# Minibinder variants against a Sphingobacteriaceae response regulator

The target is a Sphingobacteriaceae response regulator with a winged-helix DNA-binding domain.

Target sequence, which may cover just one domain: MNAIDMKKILVVDDNREIREVITWLLEMEGYIVKGLDNGRDVASNIDEFTPDLIILDVMLGDVDGRDICNNLKHQELTAKLPIIMISASHDPQRLLRKSCHPNDFLPKPFDIQCLLDKVEFQLAS

Starting binder: MPNFTPEERVARAKKARYFRKLIRKAREEYGEEADETIRFMAEILALTEQDRIDNYEVFAEVKAE

Structure prediction before any mutation:
């Protein structure tokens, strides 16, 4: 087990099953994971949980995850926090008018190894 | 079947192990009601046709029509 095993990941998705599957997969790899079912509480959860990476759904129901991504990237304290956005593979190009600059992107549905590789890459950088 | 490279065989075995662990977690969390979560795994993970063949006992069990 390496230092990566102590890394903390915040998973933000309003779908319980998706949030749980991602949480369990990441916990199996030794990460500390907290799930969040809304976008409203992301800022407070960053303060309390101090994650090393955020996995953030675009379609959160209450807010657009891209707005959260933009806000975090424009604040000095969180600008360096890695963000992996999750969305249906066709949506990012159709939604270019509301762009964001996440560190990486994961389509839904997703491949298990693809998720794990992207997380490991972002946390090792 | 026997046409897989060594690398592909390792990847298939690893993925099957993840599926079994996920199923165990769902059953620990939900008991008899885990089937809904297990069914959603097939919808939220990008399963290839080979994945469905390799893991048919797991996914066939919860795929009640």
């Amino acid at each position: 087990m390496n230092a990566i095993d102590m890394k903390k990941i915040l998973v933000v998705d309003d779908n319980r099953e998706i949030r749980e599957v991602i949480t369990w997969l990441l916990e199996m790899e030794g990460y500390i994971v907290k799930g969040l079912d809304n976008g409203r509480d992301v800022a407070s959860n960053i303060d309390e949980f101090t994650p090393d990476l955020i996995i953030l759904d675009v379609m959160l129901g209450d807010v657009d995850g891209r707005d959260i991504c933009n806000n975090l990237k424009h604040q000095e304290l969180t600008a360096k926090l890695p963000i992996i956005m999750i969305s249906a593979s066709h949506d990012p190009q159709r939604l270019l008018r509301k762009s964001c600059h996440p560190n990486d992107f994961l389509p839904k549905p997703f491949d298990i190894q693809c998720l794990l590789d992207k997380v490991e890459f972002q946390l090792a950088s | 079947m026997p046409n897989f490279t060594p690398e592909e065989r390792v990847a298939r075995a690893k993925k099957a192990r993840y599926f079994r662990k996920l199923i165990r977690k769902a059953r620990e969390e939900y008991g008899e009601e885990a089937d809904e979560t297990i069914r959603f795994m097939a919808e939220i993970l990008a399963l290839t046709e080979q994945d469905r063949i390799d893991n048919y006992e797991v996914f066939a069990e919860v795929k009640a029509e």

All structures and binding outcomes here are computed predictions, with no experiments behind them.

Variant 1. In the starting binder, Leu22 lies against target Val21, Trp24, Leu25 and Met28, while Lys21, Lys25 and Met41 touch target Met28, Trp24 and Val21, respectively. Do Lys21Gln, Leu22Glu, Lys25Arg and Met41Glu together favour binding or disfavour it? Result: they strongly disfavour it in the prediction, leaving the starting design as the incumbent. No reliable bound arrangement emerges. Burying negative charges against a hydrophobic surface is the likely problem, although no edit is tested alone.

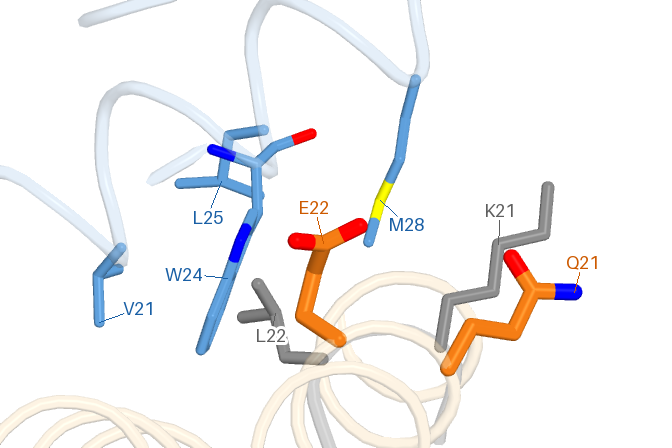
Leu22Glu and Lys21Gln laid onto the incumbent's pose, with old side chains gray, new ones orange and target Val21, Trp24, Leu25 and Met28 blue. Here and below, any dashes link polar atoms that lie close in one sampled model; the discussion ignores those that don't recur across predictions.

Variant 2. Binder Tyr18 touches target Leu25, Met28, Ile112 and Leu116 and hydrogen-bonds to target Glu29. The binder's own Glu29 meets target Trp24, and its Phe40 meets target Glu17. Do Tyr18Lys, Glu29Val and Phe40Ala make the binder stick better? Result: no, predicted binding stays roughly where it was, and the incumbent remains. Lys18 keeps target Leu116 and forms a salt bridge with target Glu29, while Val29 and Ala40 retain their partners. The salt bridge or the other edits may offset the lost aromatic packing.

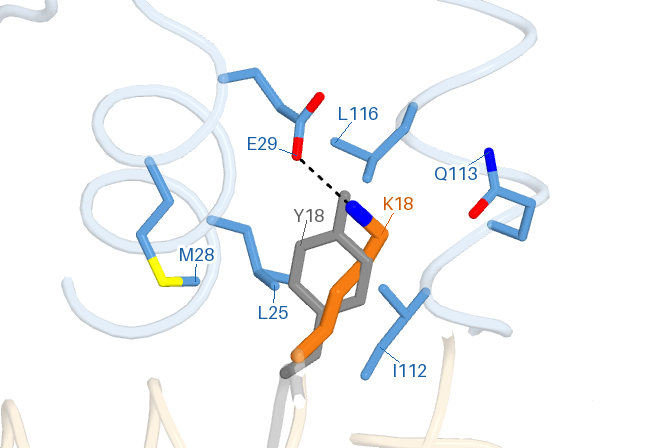
Tyr18Lys among target Leu25, Met28, Glu29, Ile112 and Leu116.

Variant 3. Binder Leu22 sits in the hydrophobic patch around target Leu25, Ile44 touches target Ile18 and Val21, and Leu45 touches target Phe110 and Ile112. What should Leu22Glu, Ile44Arg and Leu45Phe do to target engagement? Result: much weaker engagement is predicted. The binder cannot be placed with confidence, plausibly because charged groups replace hydrophobic side chains at positions 22 and 44.

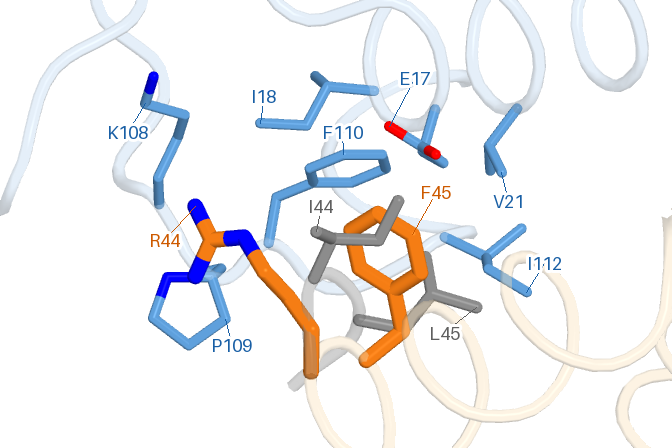
Leu45Phe and Ile44Arg laid onto the incumbent's pose, near target Ile18, Val21, Phe110 and Ile112.

Variant 4. Leu45Ala shortens the binder side chain that rests against target Phe110 and Ile112. Does it favour binding or disfavour it? Result: it heavily disfavours predicted binding. This edit alone leaves no credible complex, suggesting that leucine provides a hydrophobic anchor that alanine is too short to supply.

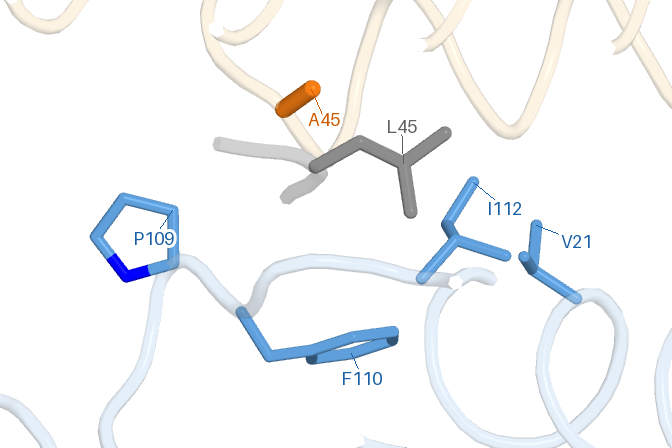
Leu45Ala beside target Val21, Pro109, Phe110 and Ile112.

Variant 5. Binder Leu47 sits in a loop and has no consistent contact with the target. Does Leu47Val improve the binder's grip? Result: no, modelled binding is about the same, so the edit is set aside. Valine finds no lasting partner either, and binder Ala46 loses its contact with target Pro109 at little apparent cost.

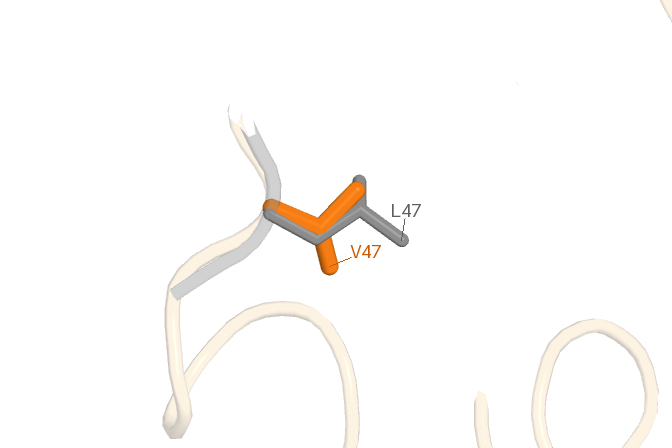
Leu47Val, with no target residue close enough to draw.

Variant 6. Binder Lys14 hydrogen-bonds to target Gln113, and Ala26 touches target Trp24. In the binder's loop, Ala46 lies against target Pro109 and Phe110, sharing a backbone hydrogen bond with the latter. How should Lys14Arg, Ala26Ser and Ala46Lys affect engagement? Result: it is expected to be far weaker. The prediction settles on no dependable pose. Either alanine site may resist a larger, more polar residue, but the effects cannot be separated.

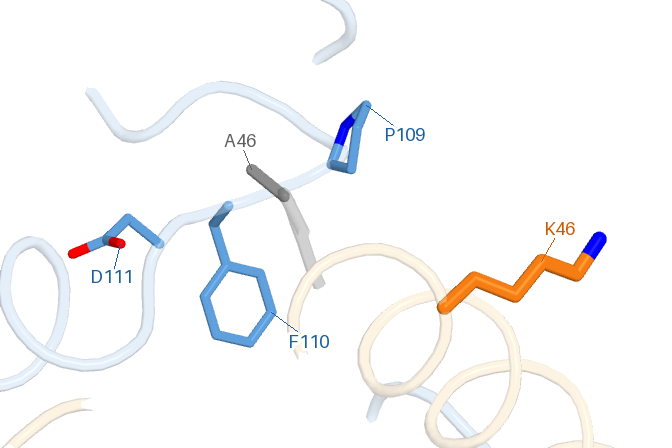
Ala46Lys laid onto the incumbent's pose, beside target Pro109, Phe110 and Asp111.

Variant 7. Binder Glu29 and Phe40 touch target Trp24 and Glu17, respectively, whereas binder Ala16 and Ile53 have no regular target partners. Do Ala16Arg, Glu29Thr, Phe40Ile and Ile53Arg help binding or hinder it? Result: they are predicted to hinder it severely. No convincing complex forms, and the old contacts do not reveal why. The arginines might disturb the binder's own fold.

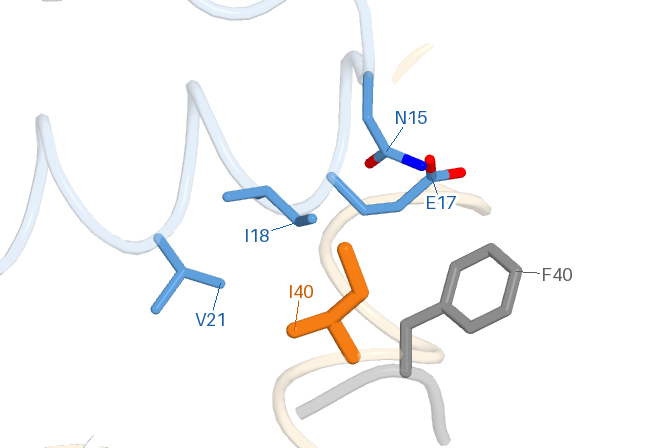
Phe40Ile laid onto the incumbent's pose, near target Asn15, Glu17, Ile18 and Val21.

Variant 8. Phe40Ala, now alone, removes a ring in the binder's second helix that leans on target Glu17. Does it make the binder stick better? Result: yes, predicted binding improves, and this becomes the incumbent. Alanine still touches target Glu17, while binder Glu36 no longer sits close to that like charge. A small side chain may fit more comfortably here, and reduced repulsion could contribute.

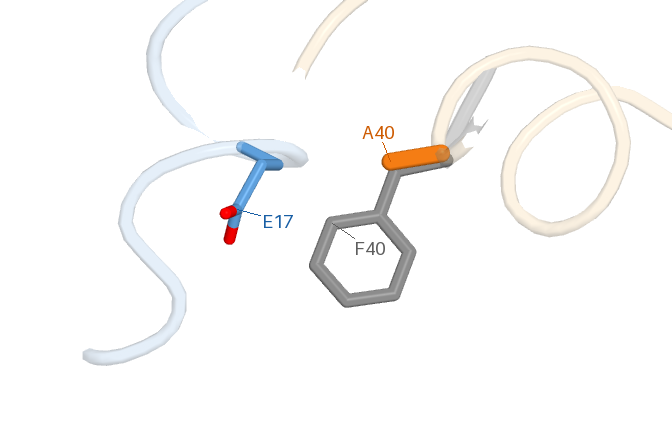
Phe40Ala beside target Glu17.

Variant 9. Binder Tyr30, in the first helix, hydrogen-bonds to target Arg16 and Glu20 and rests against the latter. What is the consequence of Tyr30His for engagement? Result: essentially no change is predicted, and the incumbent stays. Histidine preserves the interactions with target Glu20 but loses Arg16, suggesting that this bond is dispensable. Binder Glu36 also returns to the vicinity of target Glu17.

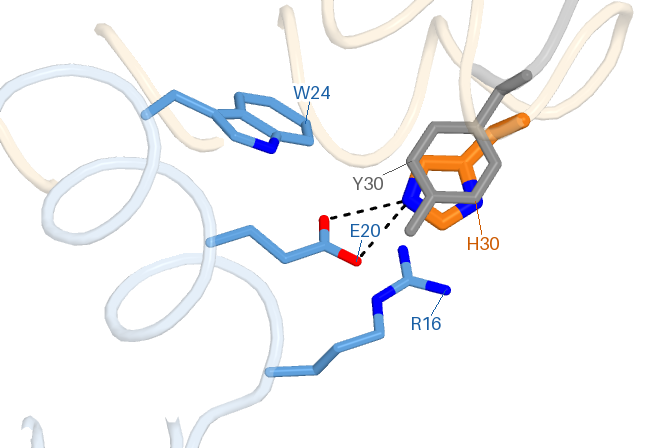
Tyr30His with target Arg16, Glu20 and Trp24.

Variant 10. The incumbent's Met41 reaches from the second helix to target Val21 and Trp24. Does Met41Asp favour binding or disfavour it? Result: it sharply disfavours computed binding. There is no trustworthy bound structure. Aspartate would probably have to shed water against a nonpolar surface with no compensating charge, which also fits the outcome of variant 1, with glutamate here.

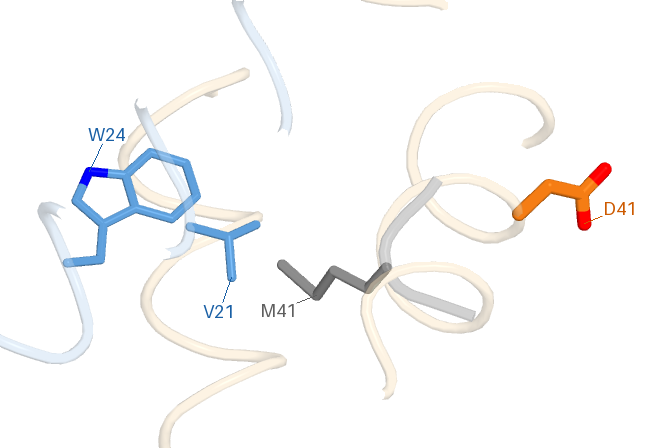
Met41Asp laid onto the incumbent's pose, against target Val21 and Trp24.

Variant 11. Binder Glu29, Thr37 and Met41 all touch target Trp24, with Met41 also reaching target Val21, while Tyr30 bonds to target Arg16 and Glu20. Do Glu29Val, Tyr30His, Thr37Gln and Met41Phe make the binder hold on better? Result: yes, modelled binding improves, and all four edits enter the incumbent. Val29 keeps target Trp24, His30 bonds to target Glu20, and Phe41 meets target Val21. Gln37 touches target Trp24 and Glu17, hydrogen-bonding to the latter's backbone. That bond or the more hydrophobic surface may help, but no single edit can take the credit.

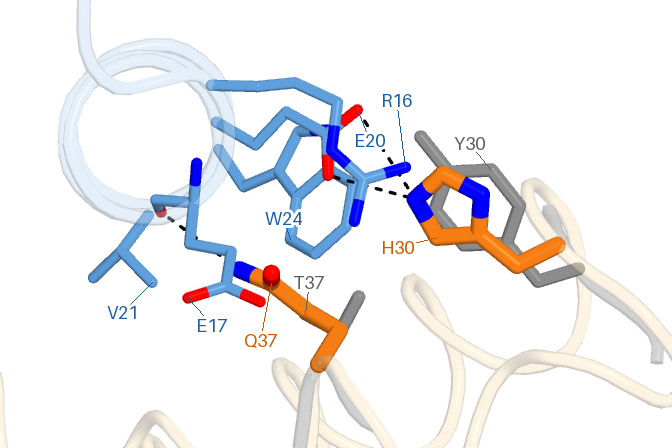
Thr37Gln and Tyr30His near target Arg16, Glu17, Glu20 and Trp24.

Variant 12. Binder Ile23, in the first helix, makes no sustained target contact. What should Ile23Val do to engagement? Result: stronger engagement is predicted, and the edit is carried forward. Val23 also stays off the target, but Phe41 gains target Glu17 and Trp24, and Leu45 gains target Val21. Binder Glu36 separates from target Glu17, Gln37 loses its backbone bond, and Phe19 leaves target Ile112. The effect appears indirect, perhaps because a smaller residue lets the helices settle differently.

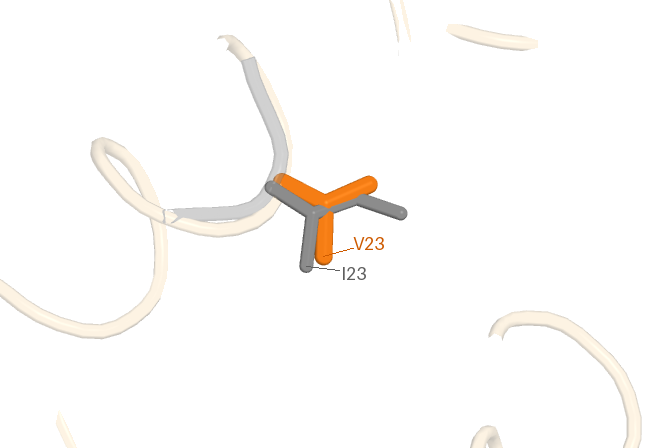
Ile23Val, with no target residue near enough to show.

Variant 13. Binder Gln37 now rests against target Glu17, while binder Glu33 and Leu47 lack stable target contacts. Do Glu33Asp, Gln37Val and Leu47Val favour binding or disfavour it? Result: they favour predicted binding, giving a new incumbent. Val47 meets target Phe110 and Asp111, Val37 only grazes the target, and Asp33 stays clear. Binder Lys25 gains a salt bridge with target Glu27, although binder Asp51 approaches the like-charged target Asp111. The new packing and bridge may explain the gain. Leu47Val was neutral in variant 5, so any benefit from it seems to depend on its surroundings.

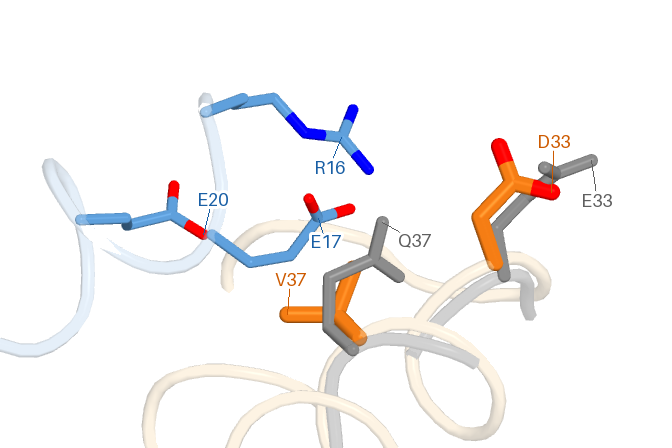
Gln37Val and Glu33Asp, with target Arg16, Glu17 and Glu20.

Variant 14. Binder Tyr18 covers the patch around target Leu25 and Ile112, Phe41 and Ile44 share target Glu17 and Val21, and Val47 touches target Phe110 and Asp111. Do Tyr18Gln, Phe41Leu, Ile44Phe and Val47Leu make the binder stick better? Result: no, predicted binding becomes much worse. Gln18 merely brushes its patch, and Leu47 loses contact. Side-chain packing shrinks to target Val21 for Leu41 and target Ile18 for Phe44. This widespread loss of fit is the likely cause.

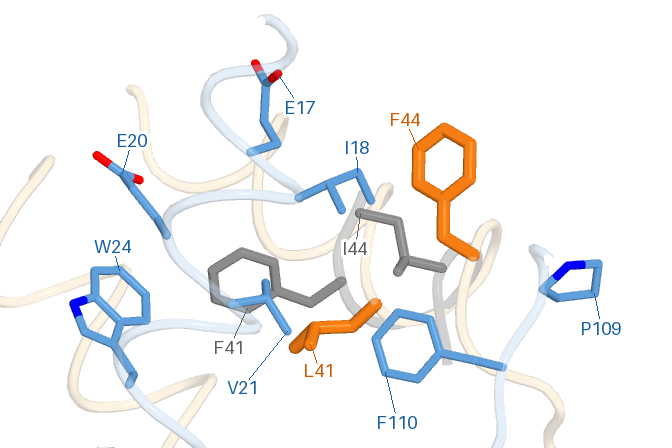
Ile44Phe and Phe41Leu among target Glu17, Ile18, Val21, Trp24 and Phe110.

Variant 15. Asn55 lies in the binder's third helix, without a persistent target partner. How should Asn55His affect engagement? Result: it is expected to stay about level, so the incumbent is retained. Histidine also remains outside the interface, which probably explains the indifference. Binder Leu45 picks up target Leu25 without evident benefit.

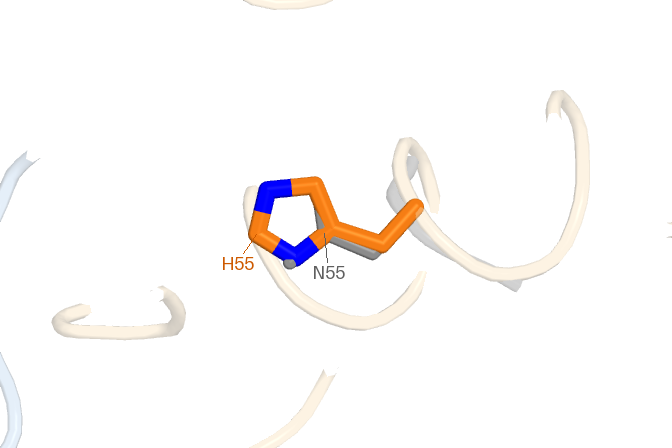
Asn55His, with no target residue within drawing range.

Variant 16. Binder Ala26, in the first helix, sits against target Trp24. Does Ala26Leu help binding or hinder it? Result: it greatly hinders modelled binding. Leucine still touches the tryptophan, so the contacts alone do not explain the drop. The space may be too tight for the larger side chain.

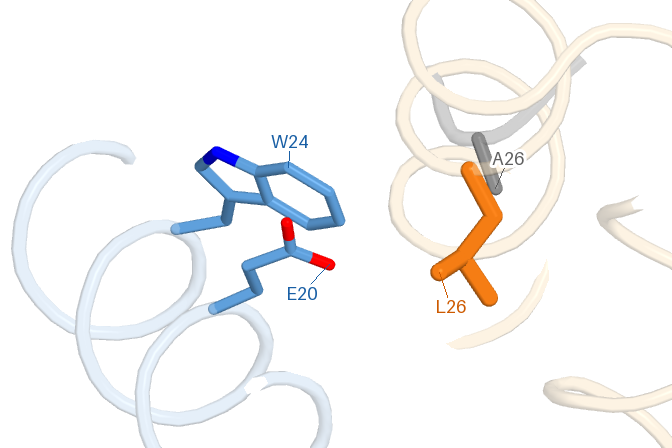
Ala26Leu beside target Glu20 and Trp24.

Variant 17. Binder Lys25 touches target Trp24 and pairs with target Glu27. Ile44 contacts target Glu17, Ile18, Val21 and Phe110, and Val47 meets target Phe110 and Asp111. Do Lys25Ile, Ile44Leu and Val47Tyr tighten the binder's hold? Result: no, computed binding is far worse. Ile25 cannot form the salt bridge, and Tyr47 finds no steady partner. Leu44 keeps the backbone hydrogen bond to target Phe110 but loses packing there and at target Val21. Any of these losses could matter.

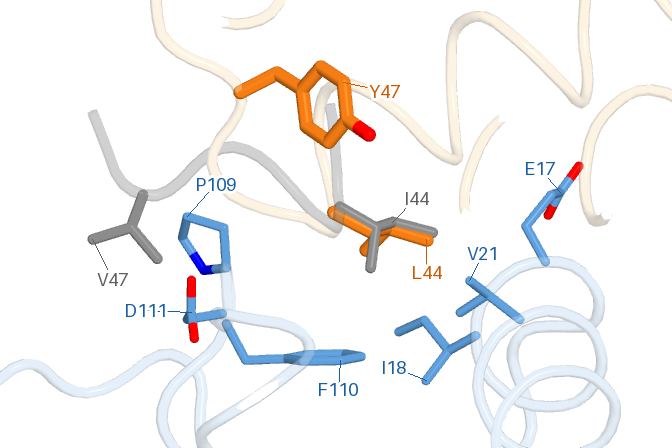
Ile44Leu and Val47Tyr near target Ile18, Val21, Phe110 and Asp111.

Variant 18. Ala26Val places a branched side chain where the binder's alanine meets target Trp24. What is the consequence for engagement? Result: much weaker engagement is predicted. Val26 hardly reaches the tryptophan. Despite gains elsewhere, binder Lys25, Ile44 and Val47 lose target Glu27, Val21 and Phe110, respectively. Taken with Ala26Leu, this suggests that extra bulk here disturbs how the binder sits.

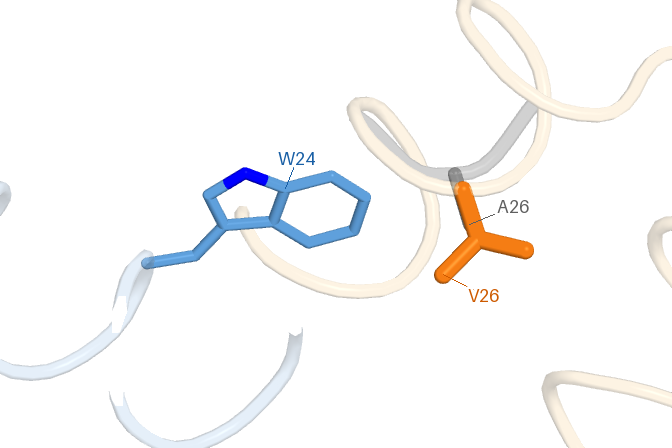
Ala26Val beside target Trp24.

The best design overall is variant 13, whose confidently predicted interface ranks far above the start. It carries Ile23Val, Glu29Val, Tyr30His, Glu33Asp, Thr37Val, Phe40Ala, Met41Phe and Leu47Val.

Final binder: MPNFTPEERVARAKKARYFRKLVRKAREVHGEDADEVIRAFAEILAVTEQDRIDNYEVFAEVKAE

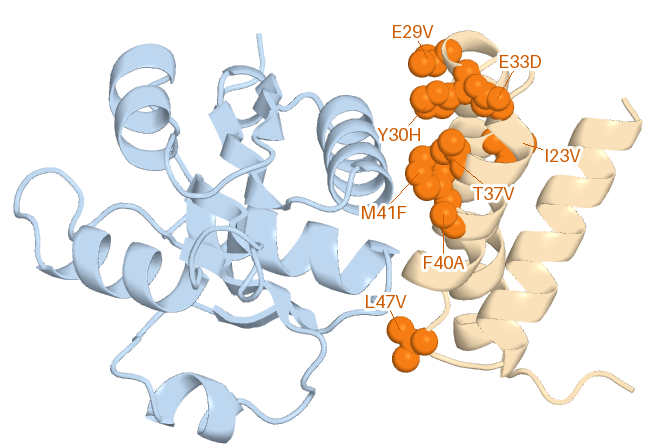
The whole final complex, with the target pale blue, the binder pale orange and side chains that differ from the start as orange spheres.

What does this target want from a binder? The predictions favour closely fitted hydrophobic side chains over target Val21, Trp24, Leu25, Phe110 and Ile112, supplied by binder Tyr18, Leu22, Phe41, Ile44 and Leu45. Single edits support a nonpolar residue at 41 and more reach than alanine at 45. Evidence for the others comes from combined edits, and position 18 tolerates lysine in one combination.

They also favour restraint in size: alanine at binder positions 26 and 40, and valine at 23, away from the interface. Around the edges, the best model has binder Val47 against target Phe110, Lys15 and Lys25 paired with target Asp111 and Glu27, and Lys14 bonded to target Gln113. Either tyrosine or histidine at binder position 30 can hydrogen-bond to target Glu20.

The clearest things to avoid, according to the predictions, are enlarging binder Ala26, cutting Leu45 back to alanine and placing an acid at 41. Combinations that put a charge at 22 or replace Ile44, even with leucine, also fare badly.